User: How does this 71-residue minibinder sit on bacterial large ribosomal subunit protein uL18?

Target: MAVHTRRASRIAKHKRVRKKVNGTPERPRMSVFRSARHISVQVIDDVNQTTIASASTLHRNFREVKIEGGKREAAAWVGEEIARRMKEKGVETAVFDRGGFQFHGRIKSLAEAARKAGIKI

Starting design: EEEVELSPKEQTELMEMMERGLELYEKSPGAARTIRYIRRVYSLIQNNRDLVNFFRTYFAERAAEVERLIQ

Predicted starting complex, target first:
């Protein structure tokens, strides 16, 4: 039996109250998730409970672009892509929610790329 | 309504399960074991709004049938 399956079951059963970090339509929440192979971001309006935009190394358009290089370069691409999608929706500012991940490596690369592309974080 | 807060390690593990579900779906989309696995992944994430939103974005791009299965 896989260790991941047992841990995931325990995780699903241990409920915790989330800290108050809430996005608004004017300043949505950039929620980041990462695994060993992938990094993903959602831009969330917590007031209306909608996802304004998302980007991920799992999305088809990432695989079609064929980004070369390491995981930091892929994370930067995701940061650039989410910034582009946010601007298409008229959103240029966000609250960064690193979800308890440390602000370095791929998380930092994603955030810095979004900032360079014009998103105020 | 209450949201489940997950540690970075917990979030990583659930994301890896979702990745595996996508891989299974791409290889064997109609297989009963693929559908059962996807439903199990959803059952584990259903109390975390961020992960549910992420799940729907991933699978909605691939198949409307998968979205129907989680309802």
């Amino acid at each position: 039996m896989a260790v991941h399956t047992r841990r995931a079951s325990r995780i699903a059963k241990h409920k915790r109250v989330r800290k108050k970090v809430n996005g608004t339509p004017e300043r949505p929440r950039m929620s980041v998730f990462r695994s060993a192979r992938h990094i993903s971001v959602q831009v969330i309006d917590d007031v209306n409970q909608t996802t304004i935009a998302s980007a991920s190394t799992l999305h088809r358009n990432f695989r079609e672009v064929k980004i070369e290089g390491g995981k930091r370069e892929a994370a930067a691409w995701v940061g650039e892509e989410i910034a582009r999608r946010m601007k298409e929706k008229g959103v240029e500012t966000a609250v960064f929610d690193r979800g308890g991940f440390q602000f370095h490596g791929r998380i930092k690369s994603l955030a810095e790329a979004a900032r360079k592309a014009g998103i105020k974080i | 309504e209450e949201e489940v807060e997950l540690s970075p390690k917990e979030q990583t593990e659930l994301m890896e399960m979702m990745e595996r579900g996508l891989e299974l779906y791409e290889k064997s989309p109609g297989a009963a074991r693929t559908i059962r696995y996807i439903r199990r992944v959803y059952s584990l994430i259903q109390n975390n709004r961020d992960l549910v939103n992420f799940f729907r974005t991933y699978f909605a791009e691939r198949a409307a049938e998968v979205e129907r299965l989680i309802q």

Expert: Its N-terminal segment runs along target K15 to R18. Helix 1 crosses target F33 and the S35 to H38 loop, while helix 3 lies on the sheet around target F33 and Q42. All structures and outcomes here are computational predictions, plausible but not measured.

User: With that design as the template, trial 1 is E3Q/M17Q. What happens?

Expert: Binder E3, in the strand, forms a salt bridge with target R18; M17 in helix 1 has no steady partner. The score is about level. Q3 still packs on R18, so the charge seems dispensable. Ties and losses leave the template unchanged.

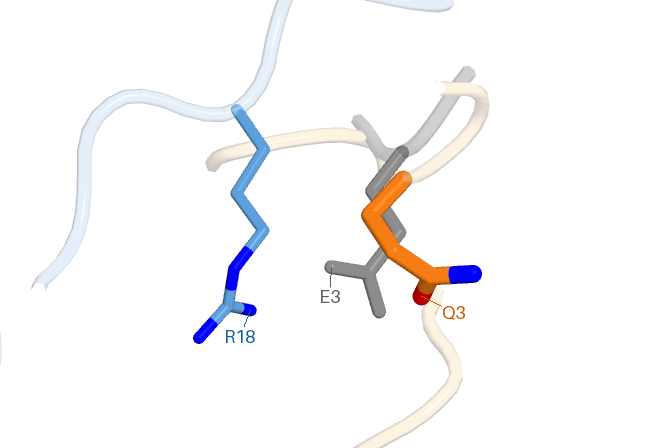
E3Q beside target R18, with the old side chain gray, the new one orange and target residues blue. Here and below, any dashes link polar atoms that lie close in one sampled model; the description keeps to bonds found in a majority of the models.

User: What about L22F/D50T in trial 2?

Expert: L22 in helix 1 touches target L58. D50 in helix 3 pairs with target R29, hydrogen-bonds to S31 and Q42, and packs on F33. The variant is inferior by the score and cannot be placed reliably. Losing the salt bridge may matter, but so may the bulkier F22.

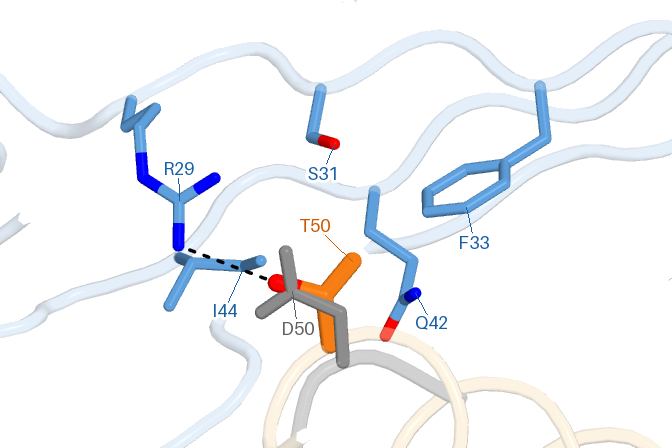
D50T with target R29, S31, F33, Q42 and I44.

User: And shortening two acids, E5D/E10D, in trial 3?

Expert: Loop residue E5 pairs backbones with target R16 and touches R18; E10 in helix 1 grazes target I11. The score hardly moves. D5 trades backbone pairing for a salt bridge to R16, and D10 bridges to target R7, so gains may offset losses.

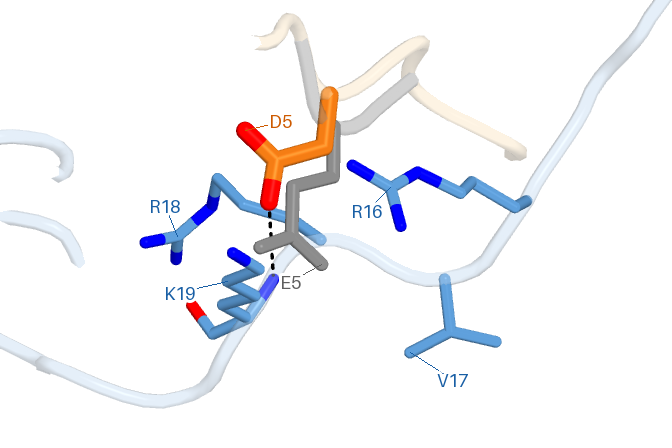
E5D alongside target R16 to K19.

User: Trial 4 is L44F. How does it compare?

Expert: L44 in helix 2 rests on target A8. The result is a tie. The ring also reaches target S9 and A12, apparently to little benefit.

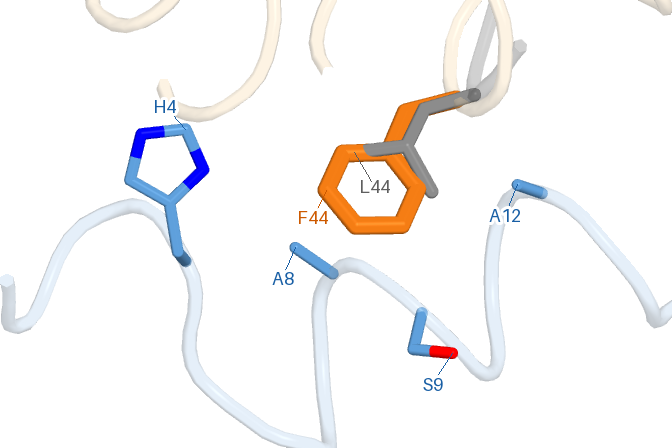
L44F near target H4, A8, S9 and A12.

User: What does K9E/E19N do in trial 5?

Expert: Both lie in helix 1. K9 has no stable contact, while E19 hydrogen-bonds to target S35, pairs with R37 and touches H38 and L58. By the score, the pair is inferior. No dependable pose emerges; shorter, neutral asparagine may fail to replace glutamate, though K9E could contribute.

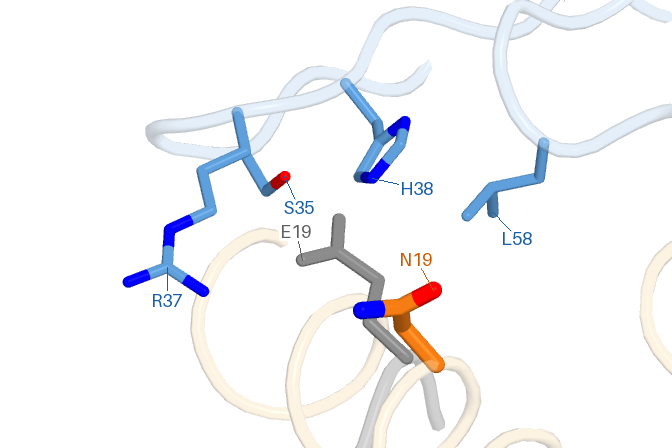
E19N with target S35, R37, H38 and L58.

User: And M15L/E23V, on the same helix, in trial 6?

Expert: M15 lies against target F33 and R34, and E23 pairs with target R37. The score is essentially unchanged. L15 keeps the F33 contact while V23 loses its partner, suggesting that this salt bridge is optional.

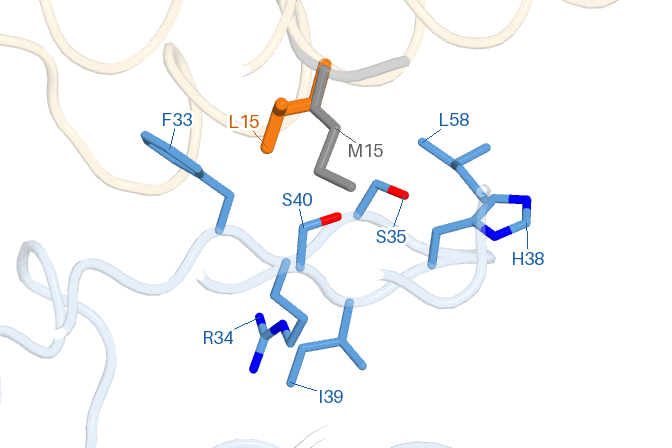
M15L amid target F33, R34 and neighbors.

User: How does trial 7, K9W/M17V, fare?

Expert: Neither helix 1 residue steadily touches the target. The variant comes out even. W9 reaches target I11 and V17 brushes target H4 and A8, contacts that seem to add little.

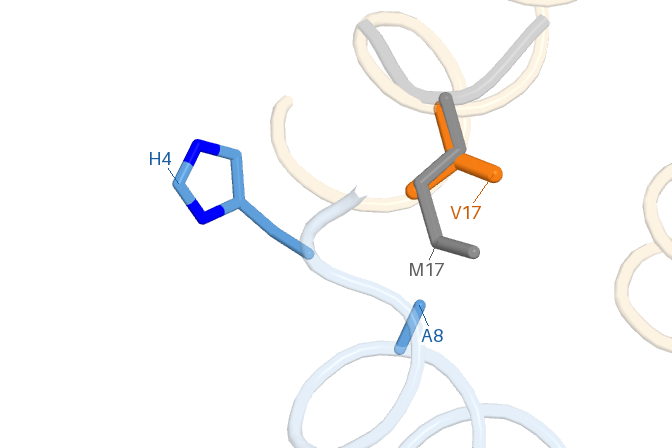
M17V near target H4 and A8.

User: What of L6F in trial 8?

Expert: L6, in the loop before helix 1, only grazes target I11. This mutation is superior by the score and enters the template. F6 packs against I11, as does binder L14, and binder E13 and D50 gain salt bridges to target R10 and R18, respectively. The larger ring probably fills space that leucine leaves open.

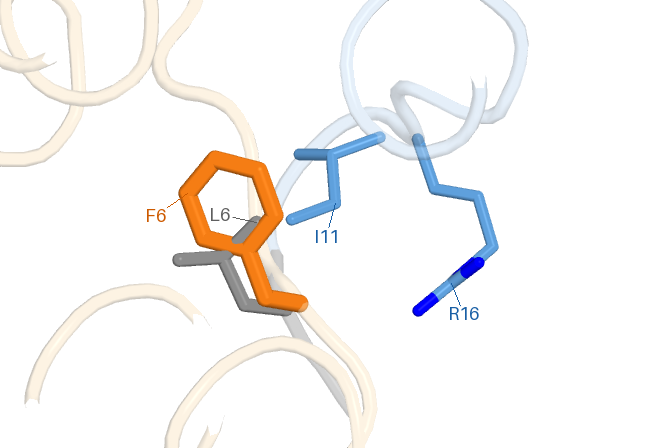
L6F with target I11 and R16.

User: Trial 9 makes L14F/M17S in helix 1. What follows?

Expert: L14 contacts target I11, and M17 now leans on target R7. The score rates the variant inferior. Both new residues make only glancing contact, and binder D50 loses target R18, S31 and F33. Altered packing may shift the binder, though neither mutation is isolated.

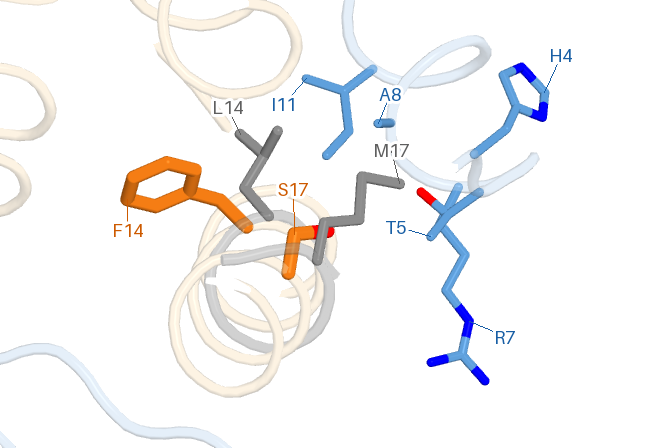
L14F/M17S with target H4, T5, R7, A8 and I11.

User: And E19Y in trial 10?

Expert: E19 engages target S35, R37 and H38. Tyrosine is inferior by the score. It merely rests on R37, with no salt bridge or S35 hydrogen bond, so this polar loop likely prefers a carboxylate.

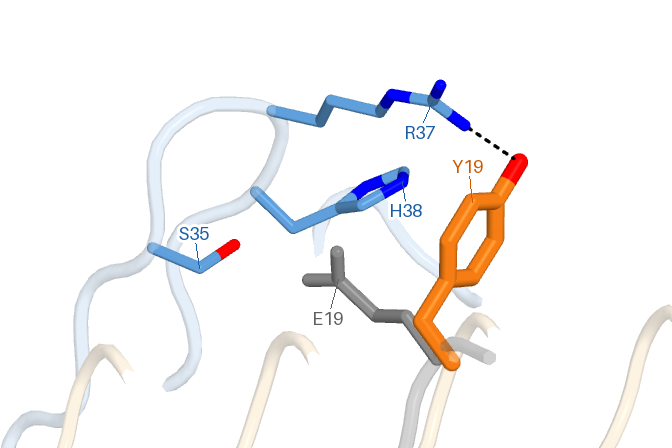
E19Y beside target S35, R37 and H38.

User: What about the charge reversal E16K in trial 11?

Expert: E16 in helix 1 sits against target S35. By the score, lysine is inferior. It scarcely reaches S35, and binder E3 and E13 lose bonds to target R18 and R10, respectively. Positive charge probably suits this arginine-rich surface poorly.

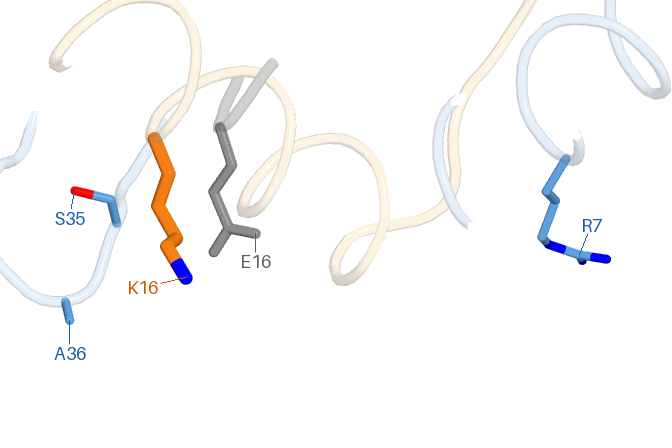
E16K with target R7, S35 and A36.

User: Trial 12 puts F54L/Y58V in helix 3. How does that go?

Expert: F54 touches target S40, and Y58 touches target L58. The pair is superior by the score and is carried forward. L54 packs against target F33 and Q42, V58 keeps its partner, and binder T57 gains a backbone hydrogen bond with target H59, although some strand contacts go. Smaller side chains may let the helix settle closer; the credit cannot be divided.

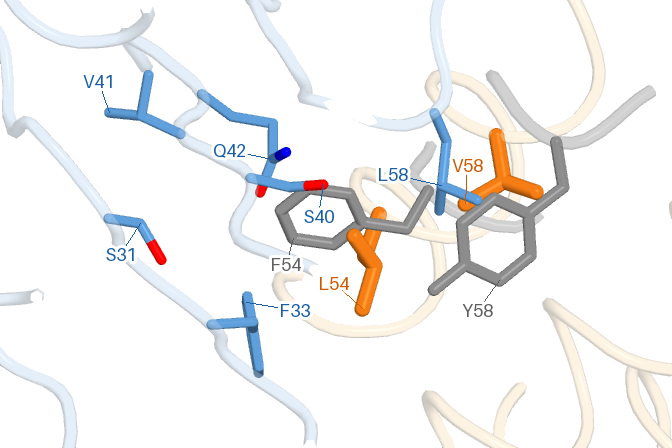
F54L/Y58V with target F33, S40, Q42, L58 and neighbors.

User: How about E19H in trial 13?

Expert: E19 bonds to target S35 and R37 and touches H38 and L58. Histidine proves inferior by the score. It keeps the packing but neither polar interaction, suggesting that packing alone is insufficient here.

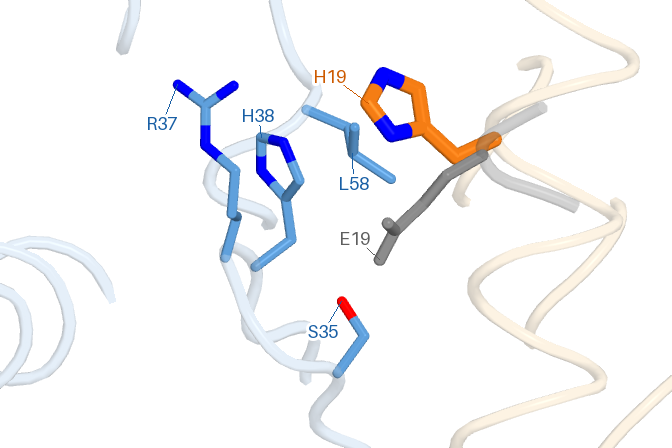
E19H among target S35, R37, H38 and L58.

User: And M15N in trial 14?

Expert: M15 now nestles among target F33, R34, S35, H38 and I39. The variant is far inferior by the score. N15 hydrogen-bonds to the R34 backbone but loses the packing, and binder T12 loses its own bond to R34. Since leucine is tolerated in trial 6, the position probably needs hydrophobic bulk.

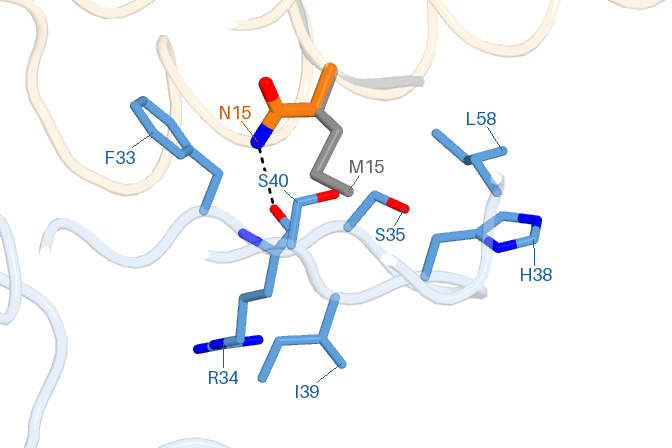
M15N with target F33 to S35, H38, I39 and neighbors.

User: What does Q11L/L51I give in trial 15?

Expert: Q11 in helix 1 and L51 in helix 3 both contact target F33. The outcome is inferior by the score. Both replacements keep F33, L11 adds target F101 and some N-terminal contacts return, but binder E16 and T57 lose contacts with target S35 and H59, respectively. These mixed changes offer no clear explanation.

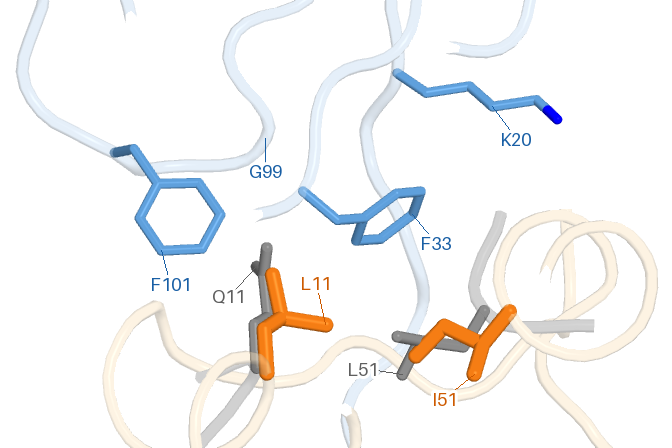
Q11L/L51I with target K20, F33, G99 and F101.

User: Trial 16 neutralizes two acids with E1Q/E13Q. What results?

Expert: Terminal E1 brushes target R16 and K19; E13 in helix 1 now lacks a steady partner. Superior by the score, this variant becomes the template. Neither glutamine holds a contact, though binder E2 gains target K15 and binder E3 pairs backbones with target R16. Any benefit seems indirect.

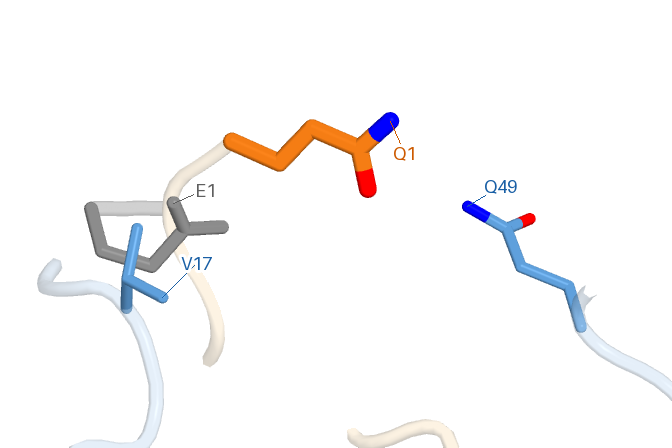
E1Q near target V17 and Q49, with the old binder laid onto the new pose.

User: And E3N/E19R in trial 17?

Expert: E3 has that backbone pairing, and E19 hydrogen-bonds to target S35 and touches H38 and L58. By the score, this is far inferior. N3 only skims target R18, and R19 retains just L58. Losing the S35 bond echoes E19Y and E19H, and charge repulsion may add to it, but E3N could share the cost.

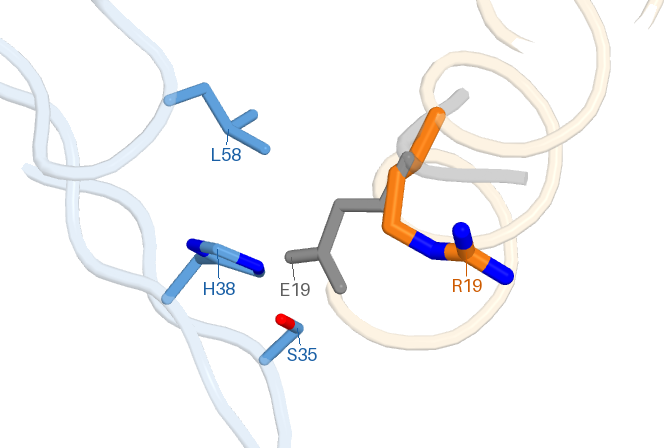
E19R with target S35, H38 and L58.

User: What happens with P8N in trial 18?

Expert: P8, at the start of helix 1, lies against target G100 and F101. The score stays about the same. N8 preserves both contacts and hydrogen-bonds to the G100 backbone, perhaps offset by binder E2 losing target K15.

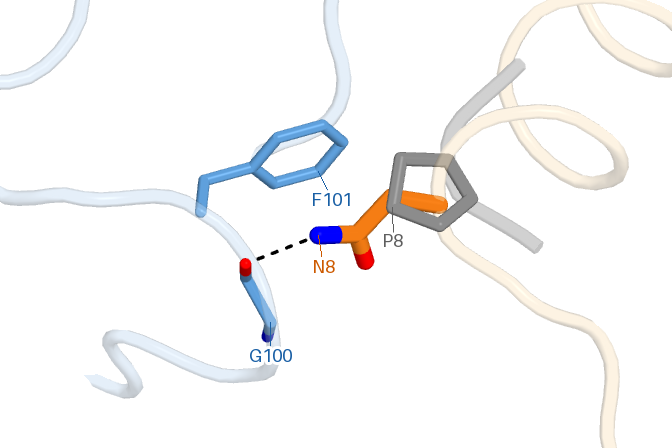
P8N beside target G100 and F101.

User: How does E2W/T57L do in trial 19?

Expert: Strand residue E2 touches target K15; T57 in helix 3 contacts target Q42, S54 and H59. The pair is superior by the score and joins the template. W2 spreads over target R16 to R18, and L57 packs against target S56 and H59. Backbone pairing shifts, linking binder Q1 to target K19 and binder E3 to target V17. Either the reseated strand or the leucine packing could be responsible.

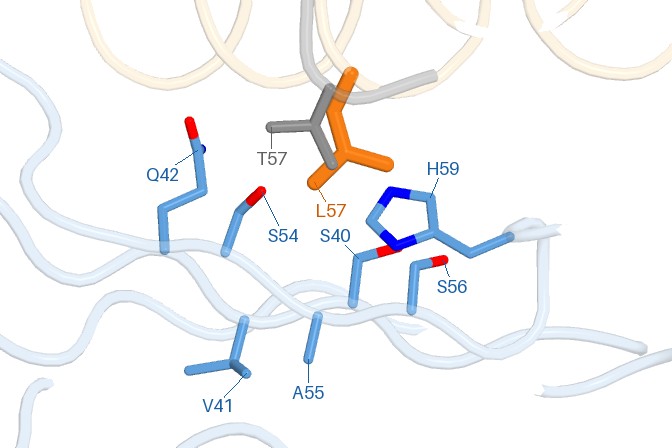
T57L with target Q42, S54, S56, H59 and neighbors.

User: Which design ranks highest overall?

Expert: The trial 19 variant, carrying E1Q/E2W/L6F/E13Q/F54L/T57L/Y58V. It is far superior to the start by the score, and its interface is predicted with confidence.

Final design: QWEVEFSPKEQTQLMEMMERGLELYEKSPGAARTIRYIRRVYSLIQNNRDLVNLFRLVFAERAAEVERLIQ

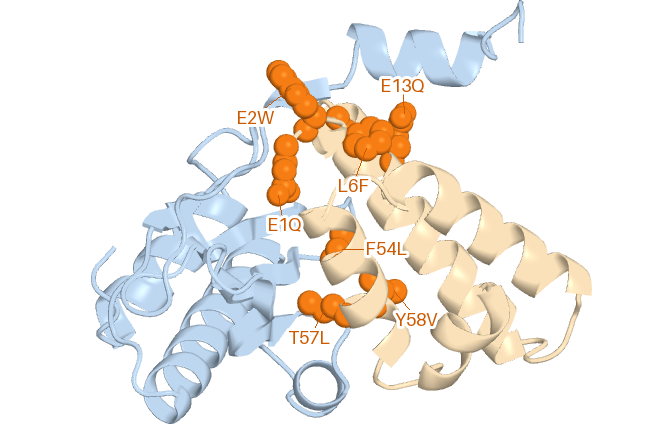
The final complex, with the target pale blue, the binder pale orange and side chains that differ from the start as orange spheres.

User: So what does this target want from a binder?

Expert: The predictions favor a hydrophobic cluster around target F33, built from binder M15, L51 and L54, with Q11 alongside. They also favor glutamate at binder positions 16 and 19, facing the loop around target S35. Binder D50 pairs with target R29 and looks worth keeping, though it is never changed alone.

Toward the N-terminus, they favor phenylalanine at binder position 6 and a strand that pairs with the target backbone from K15 to K19. Tryptophan at binder position 2 and aliphatic residues at 54, 57 and 58 are favored too, on evidence from paired mutations.

They argue against a small polar residue at binder position 15, positive charge at 16, and replacing E19. Extra contacts with the target's N-terminal region from binder positions 9 or 44 bring no predicted advantage.